# Editing an antibody against a Pseudomonas LprI family protein

The target is a lysozyme inhibitor LprI family protein from Pseudomonas, or possibly one domain of it: MVDYANESYPAWKKSNEDMDKRYKQLMKEAEQEPKKDSASRLASAKDHWERFRADFCRSVSDTYGGAWSSTHESEYRVKLANQFKNIMDDYGW

The starting binder is an antibody Fv: VH: EVQLVESGGGLVKPGGSLKLSCAASGFTSIEYELSWVRQSPEKRLEWVAEVFTTEPYGYYPDTLTGRFTISRDNAKNTLYLEMTSLRSEDTAMYYCASEYLGEEYWGQGTLVTVSA VL: DIVMTQSPSSLAVSVGEKVTMSCRSSQSLNDDDDDPRYLAWFQQKPGQSPKMLIYWASTRYSGVPDRFTGSGSGTDFTLTISSVQAEDLAVYYCKQDYNGPTFGGGTKLEIK

Computed backbone of the complex, before any changes:
């Protein structure tokens, strides 16, 4: 059972949308590749990355606790989304 | 395939409480949005509550904060909406919805009627 | 809250006609790169739950026919149906999720 703490609507959502849009552009390119493994490997990488982000950001939240836990978690969600987007921006160069 | 099935709606008197359920199945990602959206008899749509499944935080419109509480039973993959201090303006069809990477799903809705 | 205003509130057209409906937000929905990714359109047929038609202002949801086109940016957005079909009878809603999601009041499309 998960009891959700009440919070203001998350500022990190914008950086997450930027990353997701870039990911979908790459997926569209990967689906056009002759080898179908390219798209499935990218989808798997995104899934594993999301699992990594969830655990890491929760660890930050657990470490700081209290009134600051949501702020610290959000900051790392932004950092990680921007990092993944930057890596995807370099894809194919 | 993704399925969302709401239940728990019914007739309640003003000031009463009700707990809605949304049974979710068929998801392949751990990261997705789950939300409650209601539709009034006048057909207006209003977001009521939202969670991101990898966070412990619930998000609500300011006008509903304190009266509505969202929770989730991970073992049953069920989202709940607990509503208290119900008013006639809370009468609506309550939908459960989810979203990930442009894939969006809605349940059939469960009707809540608040009337004396 | 961002207020979403839709117009017209209703309209009736014949099969095959072009339909344009508008959605206006009380503040810009563009990100820092002037990308209007926070606007979506939904279709609700009688007796059904809403279904997504368009997301990110102009991207068609899977399975949505080509006759549905979303466009616009900033505060002004348009849904166009190039050749209306009988099954398009519905109420159409816009939604923003730039911050706490809000919906427009809807445009009811009737078929003559």

The site is mostly helical. Target Tyr9 and Trp12 offer aromatic surfaces, followed by a charged stretch that includes Lys13, Lys14, Glu17, Asp18, Asp20 and Lys24. Target Glu50, Arg53, Glu73 and Arg77 also face the heavy chain.

All structures and binding effects here are computed, reflecting a model's assessment of the interface rather than measurements. Numbering is sequential along each chain. Binder residues are marked heavy or light, and all others belong to the target. Each variant is made from, and compared with, the best design so far.

## The heavy-chain loops and their neighbours

Problem 1. What does heavy Glu31Ser do to the starting design?

Solution. The modelled interface deteriorates with heavy Glu31Ser. The glutamate rests against target Glu50 and forms salt bridges with Arg53 and Arg77. The variant has no reliable structure, but a short, neutral serine presumably cannot replace that charge pairing.

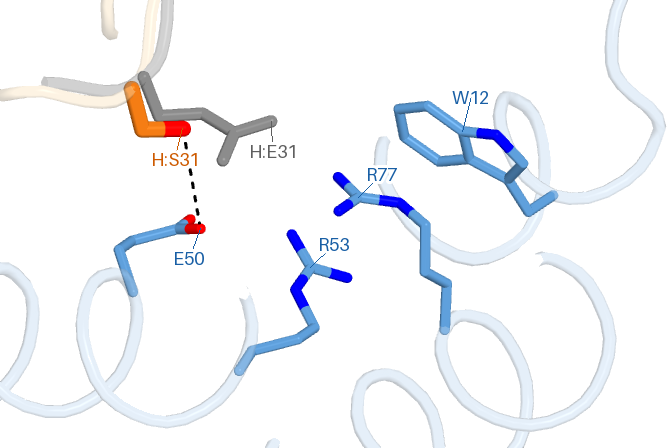
Heavy Glu31Ser is shown with the old side chain gray, the new one orange, and target Glu50, Arg53 and Arg77 blue. Here and below, any dashes link polar atoms that lie close in one sampled model; the discussion ignores those that don't recur across predictions.

Problem 2. How does heavy Pro56Gly fare with light Tyr98Leu?

Solution. This pair makes the modelled interface deteriorate. Heavy Pro56 touches target Arg58 and shares a backbone hydrogen bond with Ala5, while light Tyr98 lies against Lys14. Glycine may loosen the loop and leucine may cover less surface, but the new geometry is uncertain.

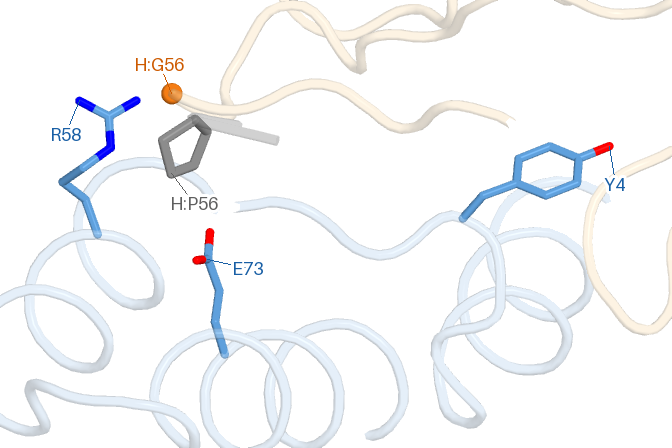
Heavy Pro56Gly appears with target Tyr4, Arg58 and Glu73.

Problem 3. What follows from heavy Leu101Ile?

Solution. The modelled interface improves, and heavy Leu101Ile is carried forward. Both isomers pack against target Asp20, Tyr23 and Lys24, though a backbone hydrogen bond to Lys24 disappears. Light Trp56 gains contact with Asp20. Different branching may help the neighbours settle, but the contacts give no clear explanation.

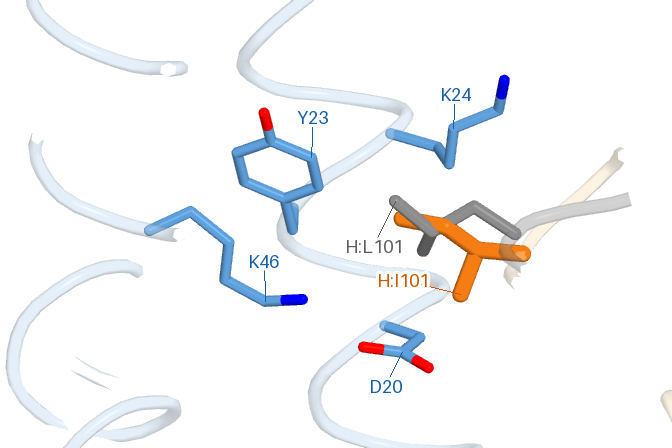
Heavy Leu101Ile is drawn with target Asp20, Tyr23 and Lys24.

Problem 4. What happens with heavy Phe52Leu, heavy Tyr57Phe and light Asn30Gln?

Solution. With these edits the modelled interface deteriorates. Heavy Phe52 spans target Pro10, Trp12 and Lys13, whereas the smaller leucine reaches only Trp12. Heavy Phe57 lacks the hydroxyl that bonded to the Ser70 backbone. Light position 30 makes no lasting contact in either form.

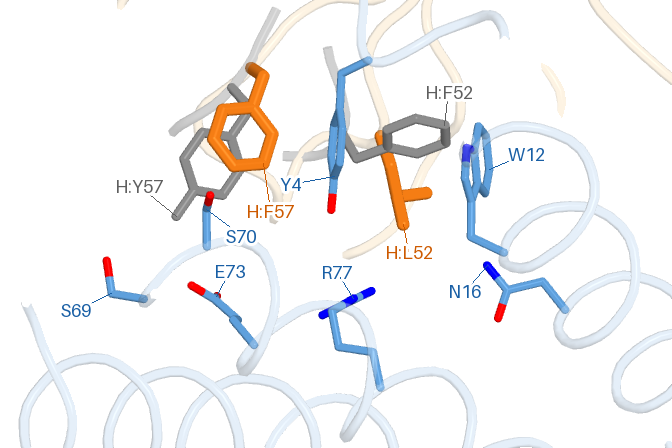
Heavy Tyr57Phe and Phe52Leu appear with target Trp12, Ser70 and Glu73.

Problem 5. How do heavy Phe52Tyr and heavy Tyr59Ser fare?

Solution. Together they cause the modelled interface to deteriorate. Heavy Tyr52 retains only target Trp12, and heavy Ser59 gives up the old ring's packing on Ala5, Asn6 and Pro10. The binder also shifts, perhaps because it has lost that broad support.

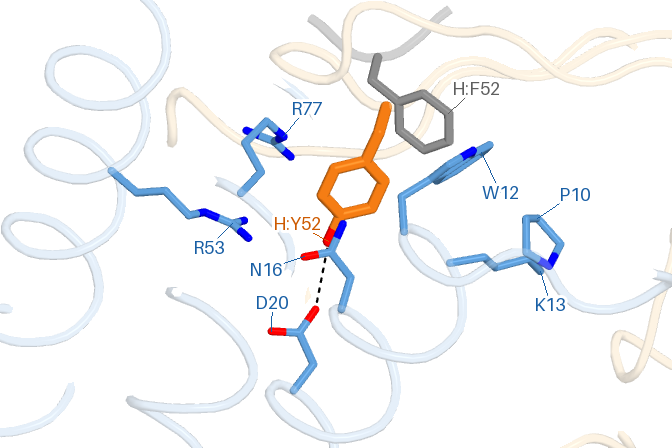
Heavy Phe52Tyr is shown with target Pro10, Trp12 and Lys13.

Problem 6. What comes of heavy Tyr59Arg, heavy Ile101Phe and light Tyr55Glu?

Solution. The modelled interface deteriorates sharply under this combination, and the binder cannot be placed with confidence. Charges replace one ring beside target Ala5, Asn6 and Pro10 and another that grazes Lys24. Heavy Phe101 adds bulk where isoleucine met Tyr23. Any of these could disturb the fit.

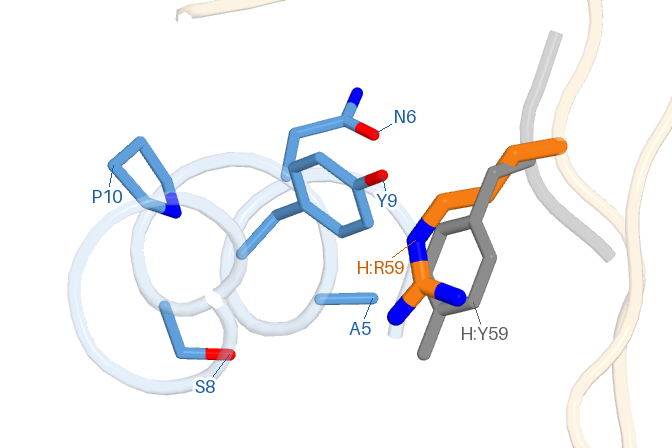
Heavy Tyr59Arg appears with target Ala5, Asn6 and Pro10.

## The first light-chain loop and second heavy-chain loop

Problem 7. What is the effect of heavy Pro56Ser, heavy Tyr57Phe and light Arg37Ala?

Solution. These edits leave the modelled interface about level and are not kept. Heavy Ser56 loses target Arg58, heavy Phe57 loses Ser70, and light Ala37 gives up packing and a salt bridge to Asp18. New contacts may compensate, including a salt bridge from heavy Glu103 to Lys24.

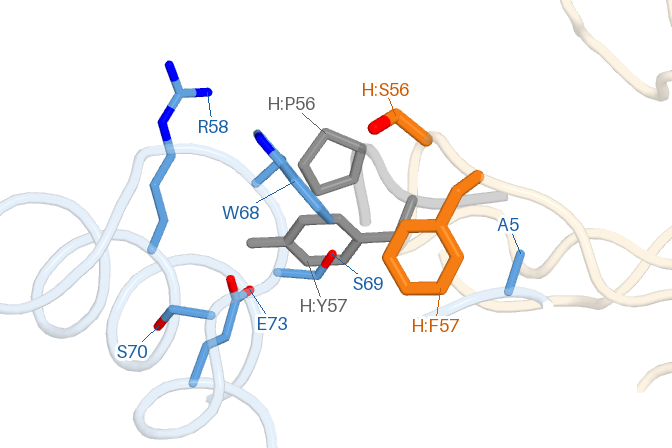
Heavy Tyr57Phe and Pro56Ser are drawn with target Ala5, Arg58 and Ser70.

Problem 8. What does light Pro36Asp do?

Solution. Light Pro36Asp makes the modelled interface deteriorate. The proline has no persistent contact, while aspartate pairs with target Lys14 but also approaches the like charge of Asp18. The binder shifts, and heavy Tyr57 and heavy Tyr100 lose hydrogen bonds. Repulsion or altered loop shape may outweigh the new salt bridge.

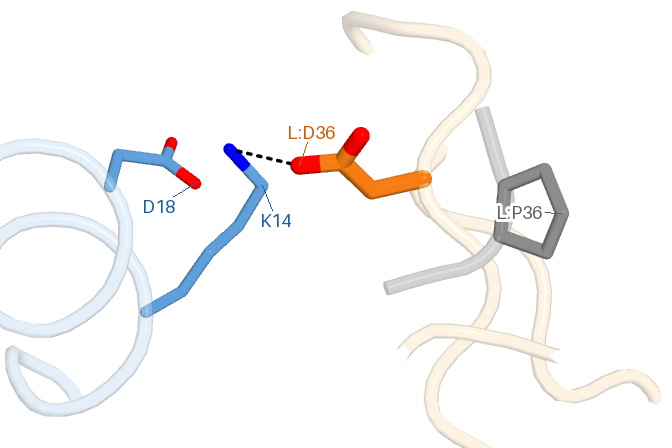
Light Pro36Asp appears with target Lys14 and Asp18, with the old binder laid onto the new pose.

Problem 9. How do heavy Phe52Leu and heavy Tyr57Phe fare without a light-chain edit?

Solution. With just this pair, the modelled interface still deteriorates. Packing on target Pro10 and Lys13 is lost again, as is the hydrogen bond to Ser70. Light Asn30Gln is therefore not needed for a decline, although the two heavy edits remain unseparated.

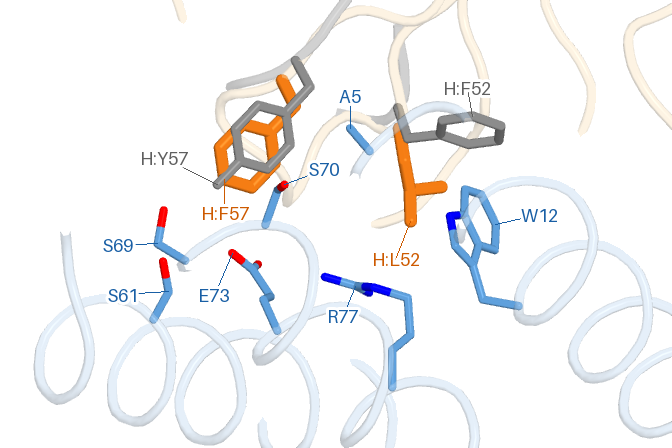
Heavy Tyr57Phe and Phe52Leu are shown with target Ala5, Trp12 and Ser70.

Problem 10. What results from heavy Phe52Tyr, heavy Tyr57Glu and light Arg37Tyr?

Solution. This set brings a large deterioration in the modelled interface, with no dependable structure to inspect. Light Tyr37 cannot keep the salt bridge to target Asp18, and heavy Glu57 replaces a ring that lay against Ala5 and Ser70. Repulsion from nearby Glu73 is another possible cost.

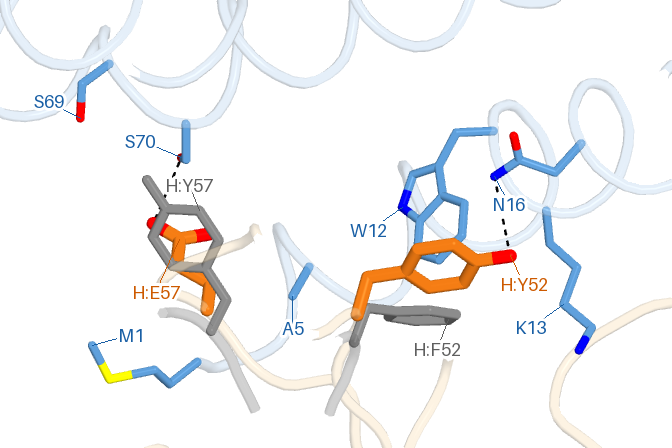
Heavy Tyr57Glu and Phe52Tyr appear with target Ala5, Trp12 and Ser70.

## The second loop of each chain

Problem 11. What happens when heavy Thr54Tyr accompanies light Trp56Lys?

Solution. The modelled interface deteriorates greatly with this pair. Heavy Thr54 fits against target Ala54 and hydrogen-bonds to Arg77. Light Trp56 bonds to Glu17 and covers Asp20, Lys21 and Lys24. The new arrangement is uncertain, but tyrosine may crowd the first site, and lysine may be repelled at the second.

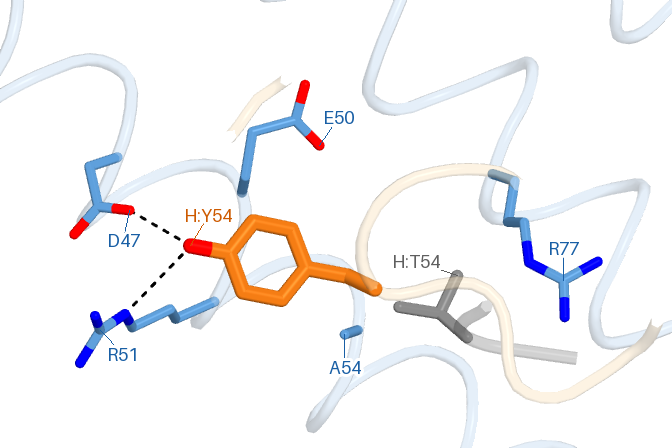
Heavy Thr54Tyr is drawn with target Glu50, Ala54 and Arg77.

Problem 12. How do heavy Phe52Leu, heavy Ile101Leu and light Thr59Asp fare?

Solution. The modelled interface improves, and all three edits are kept. Heavy Leu52 touches only target Trp12, the restored heavy Leu101 regains its backbone hydrogen bond to Lys24, and light Asp59 has no stable contact. Salt bridges form from heavy Glu55 to Arg77 and from heavy Glu103 to Lys24, and these may help. No single edit can take credit: heavy Leu52 also appears in poorer variants, and heavy Ile101 earlier outperformed leucine.

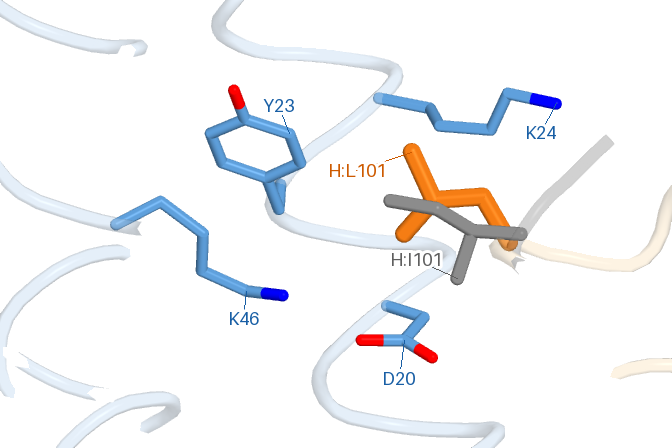
Heavy Ile101Leu appears with target Asp20, Tyr23 and Lys24.

## Around target Tyr9, Lys13 and Glu17

Problem 13. What do light Asp97Thr and light Gly100Leu do?

Solution. With this pair the modelled interface improves, so both go forward. Light Asp97 formed a salt bridge with target Lys13 but sat near Glu17. Threonine packs against Lys13 without that repulsion. Light Leu100 rests on Asn6 and Tyr9, where glycine only brushed Tyr9. Charge relief, added packing or both could be responsible.

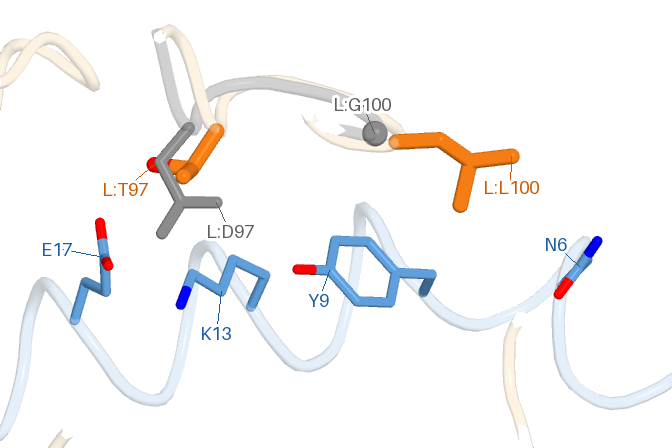
Light Asp97Thr and Gly100Leu are shown with target Asn6, Tyr9, Lys13 and Glu17.

Problem 14. What follows from heavy Glu99Ser with light Tyr38Leu?

Solution. These edits improve the modelled interface and join the best design so far. Heavy Glu99 also paired with target Lys13 close to Glu17, and serine withdraws from both. Light Leu38 keeps contact with Glu17 but releases Lys14, which gains a salt bridge from light Asp35. Less crowding of negative charge may help again, though neither edit is tested alone.

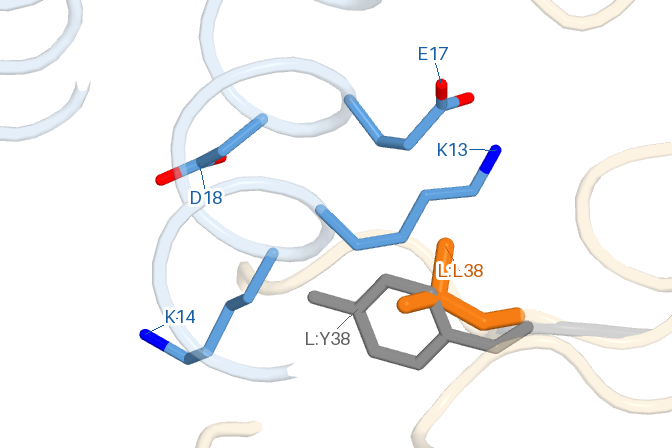
Light Tyr38Leu appears with target Lys14, Glu17 and Asp18.

Problem 15. What comes of heavy Tyr59Ile, light Asp31Glu and light Pro101Asp?

Solution. The modelled interface deteriorates with this trio. Heavy Ile59 touches target Asn6 and Tyr9 but loses the tyrosine's packing and hydrogen bond with Trp12. Light Glu31 only skims Lys14, and light Asp101 trades packing on Tyr9 for a hydrogen bond. Poorer coverage of the aromatic patch is a plausible cause.

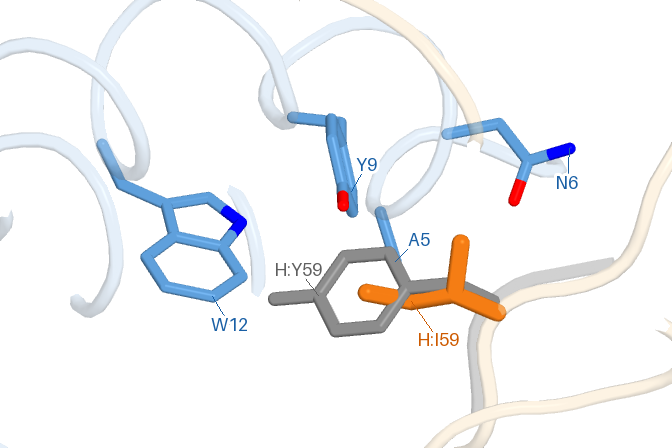
Heavy Tyr59Ile is drawn with target Asn6, Tyr9 and Trp12.

## Across the heavy-chain face

Problem 16. How do heavy Pro56Asp, heavy Tyr57Thr and heavy Leu101Arg fare?

Solution. Under these edits the modelled interface deteriorates. Heavy Asp56 loses target Arg58, and heavy Thr57 lacks the tyrosine's hydrogen bonds to Ser61, Ser69 and Glu73. Heavy Arg101 gains a salt bridge to target Glu50 but approaches Lys46, while heavy positions 29 to 31 lose their contacts with that glutamate. The losses seem to outweigh the gain.

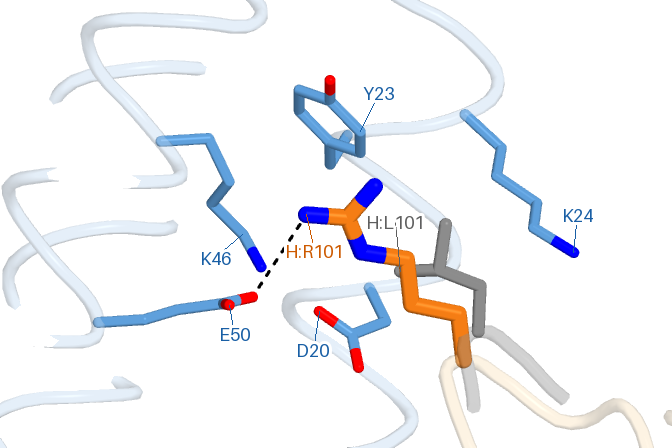
Heavy Leu101Arg appears with target Asp20, Tyr23, Lys46 and Glu50.

Problem 17. What is the effect of heavy Leu52Arg, heavy Tyr59Phe and light Asp31Asn?

Solution. The modelled interface is essentially unchanged by these edits, which are not kept. Heavy Arg52 retains target Trp12 and pairs with Asp20, but sits near Arg53 and Arg77. Heavy Phe59 packs more widely while losing its hydrogen bond to Trp12, and light Asn31 lets go of Lys14. Gains and costs may cancel.

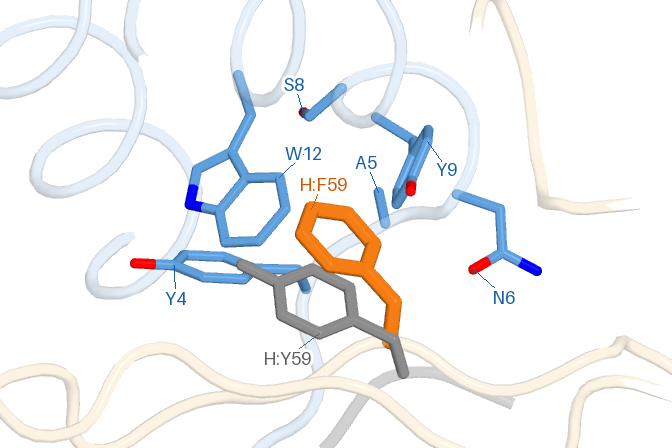
Heavy Tyr59Phe is shown with target Tyr4, Ala5, Tyr9 and Trp12.

## The whole interface

The best design overall is the variant from Problem 14: VH: EVQLVESGGGLVKPGGSLKLSCAASGFTSIEYELSWVRQSPEKRLEWVAEVLTTEPYGYYPDTLTGRFTISRDNAKNTLYLEMTSLRSEDTAMYYCASSYLGEEYWGQGTLVTVSA VL: DIVMTQSPSSLAVSVGEKVTMSCRSSQSLNDDDDDPRLLAWFQQKPGQSPKMLIYWASDRYSGVPDRFTGSGSGTDFTLTISSVQAEDLAVYYCKQTYNLPTFGGGTKLEIK

It carries heavy Phe52Leu and Glu99Ser, with light Tyr38Leu, Thr59Asp, Asp97Thr and Gly100Leu. Its interface is confidently modelled and greatly improved over the start.

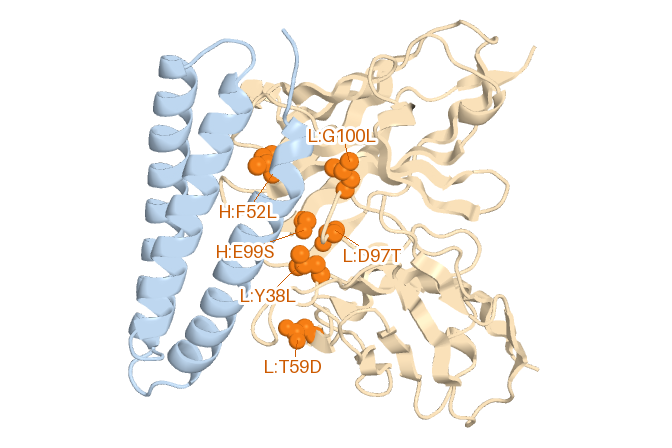
The final complex has the target pale blue, the binder pale orange, and side chains that differ from the start as orange spheres.

The predictions favor an acid at heavy position 31, facing target Arg53 and Arg77, a preference supported by a lone edit. Combined edits suggest keeping a small polar residue at heavy 54, a hydrogen-bonding tyrosine at heavy 57, an aromatic ring at heavy 59 and tryptophan at light 56. Leucine or isoleucine suits heavy 101 against target Tyr23. In the best combination, heavy Leu52 covers Trp12, light Leu100 covers Tyr9, and small neutral residues occupy light 97 and heavy 99.

The predictions generally disfavor replacing interface rings with small or charged groups, and variants with bulkier residues at heavy 54 or 101 fare poorly. Because opposite charges lie close together on this target, a salt bridge often comes with a nearby repulsion. The favored pattern is neutral packing around target Lys13 and Glu17, with fewer acids crowded there and none added at light 36 beside Asp18.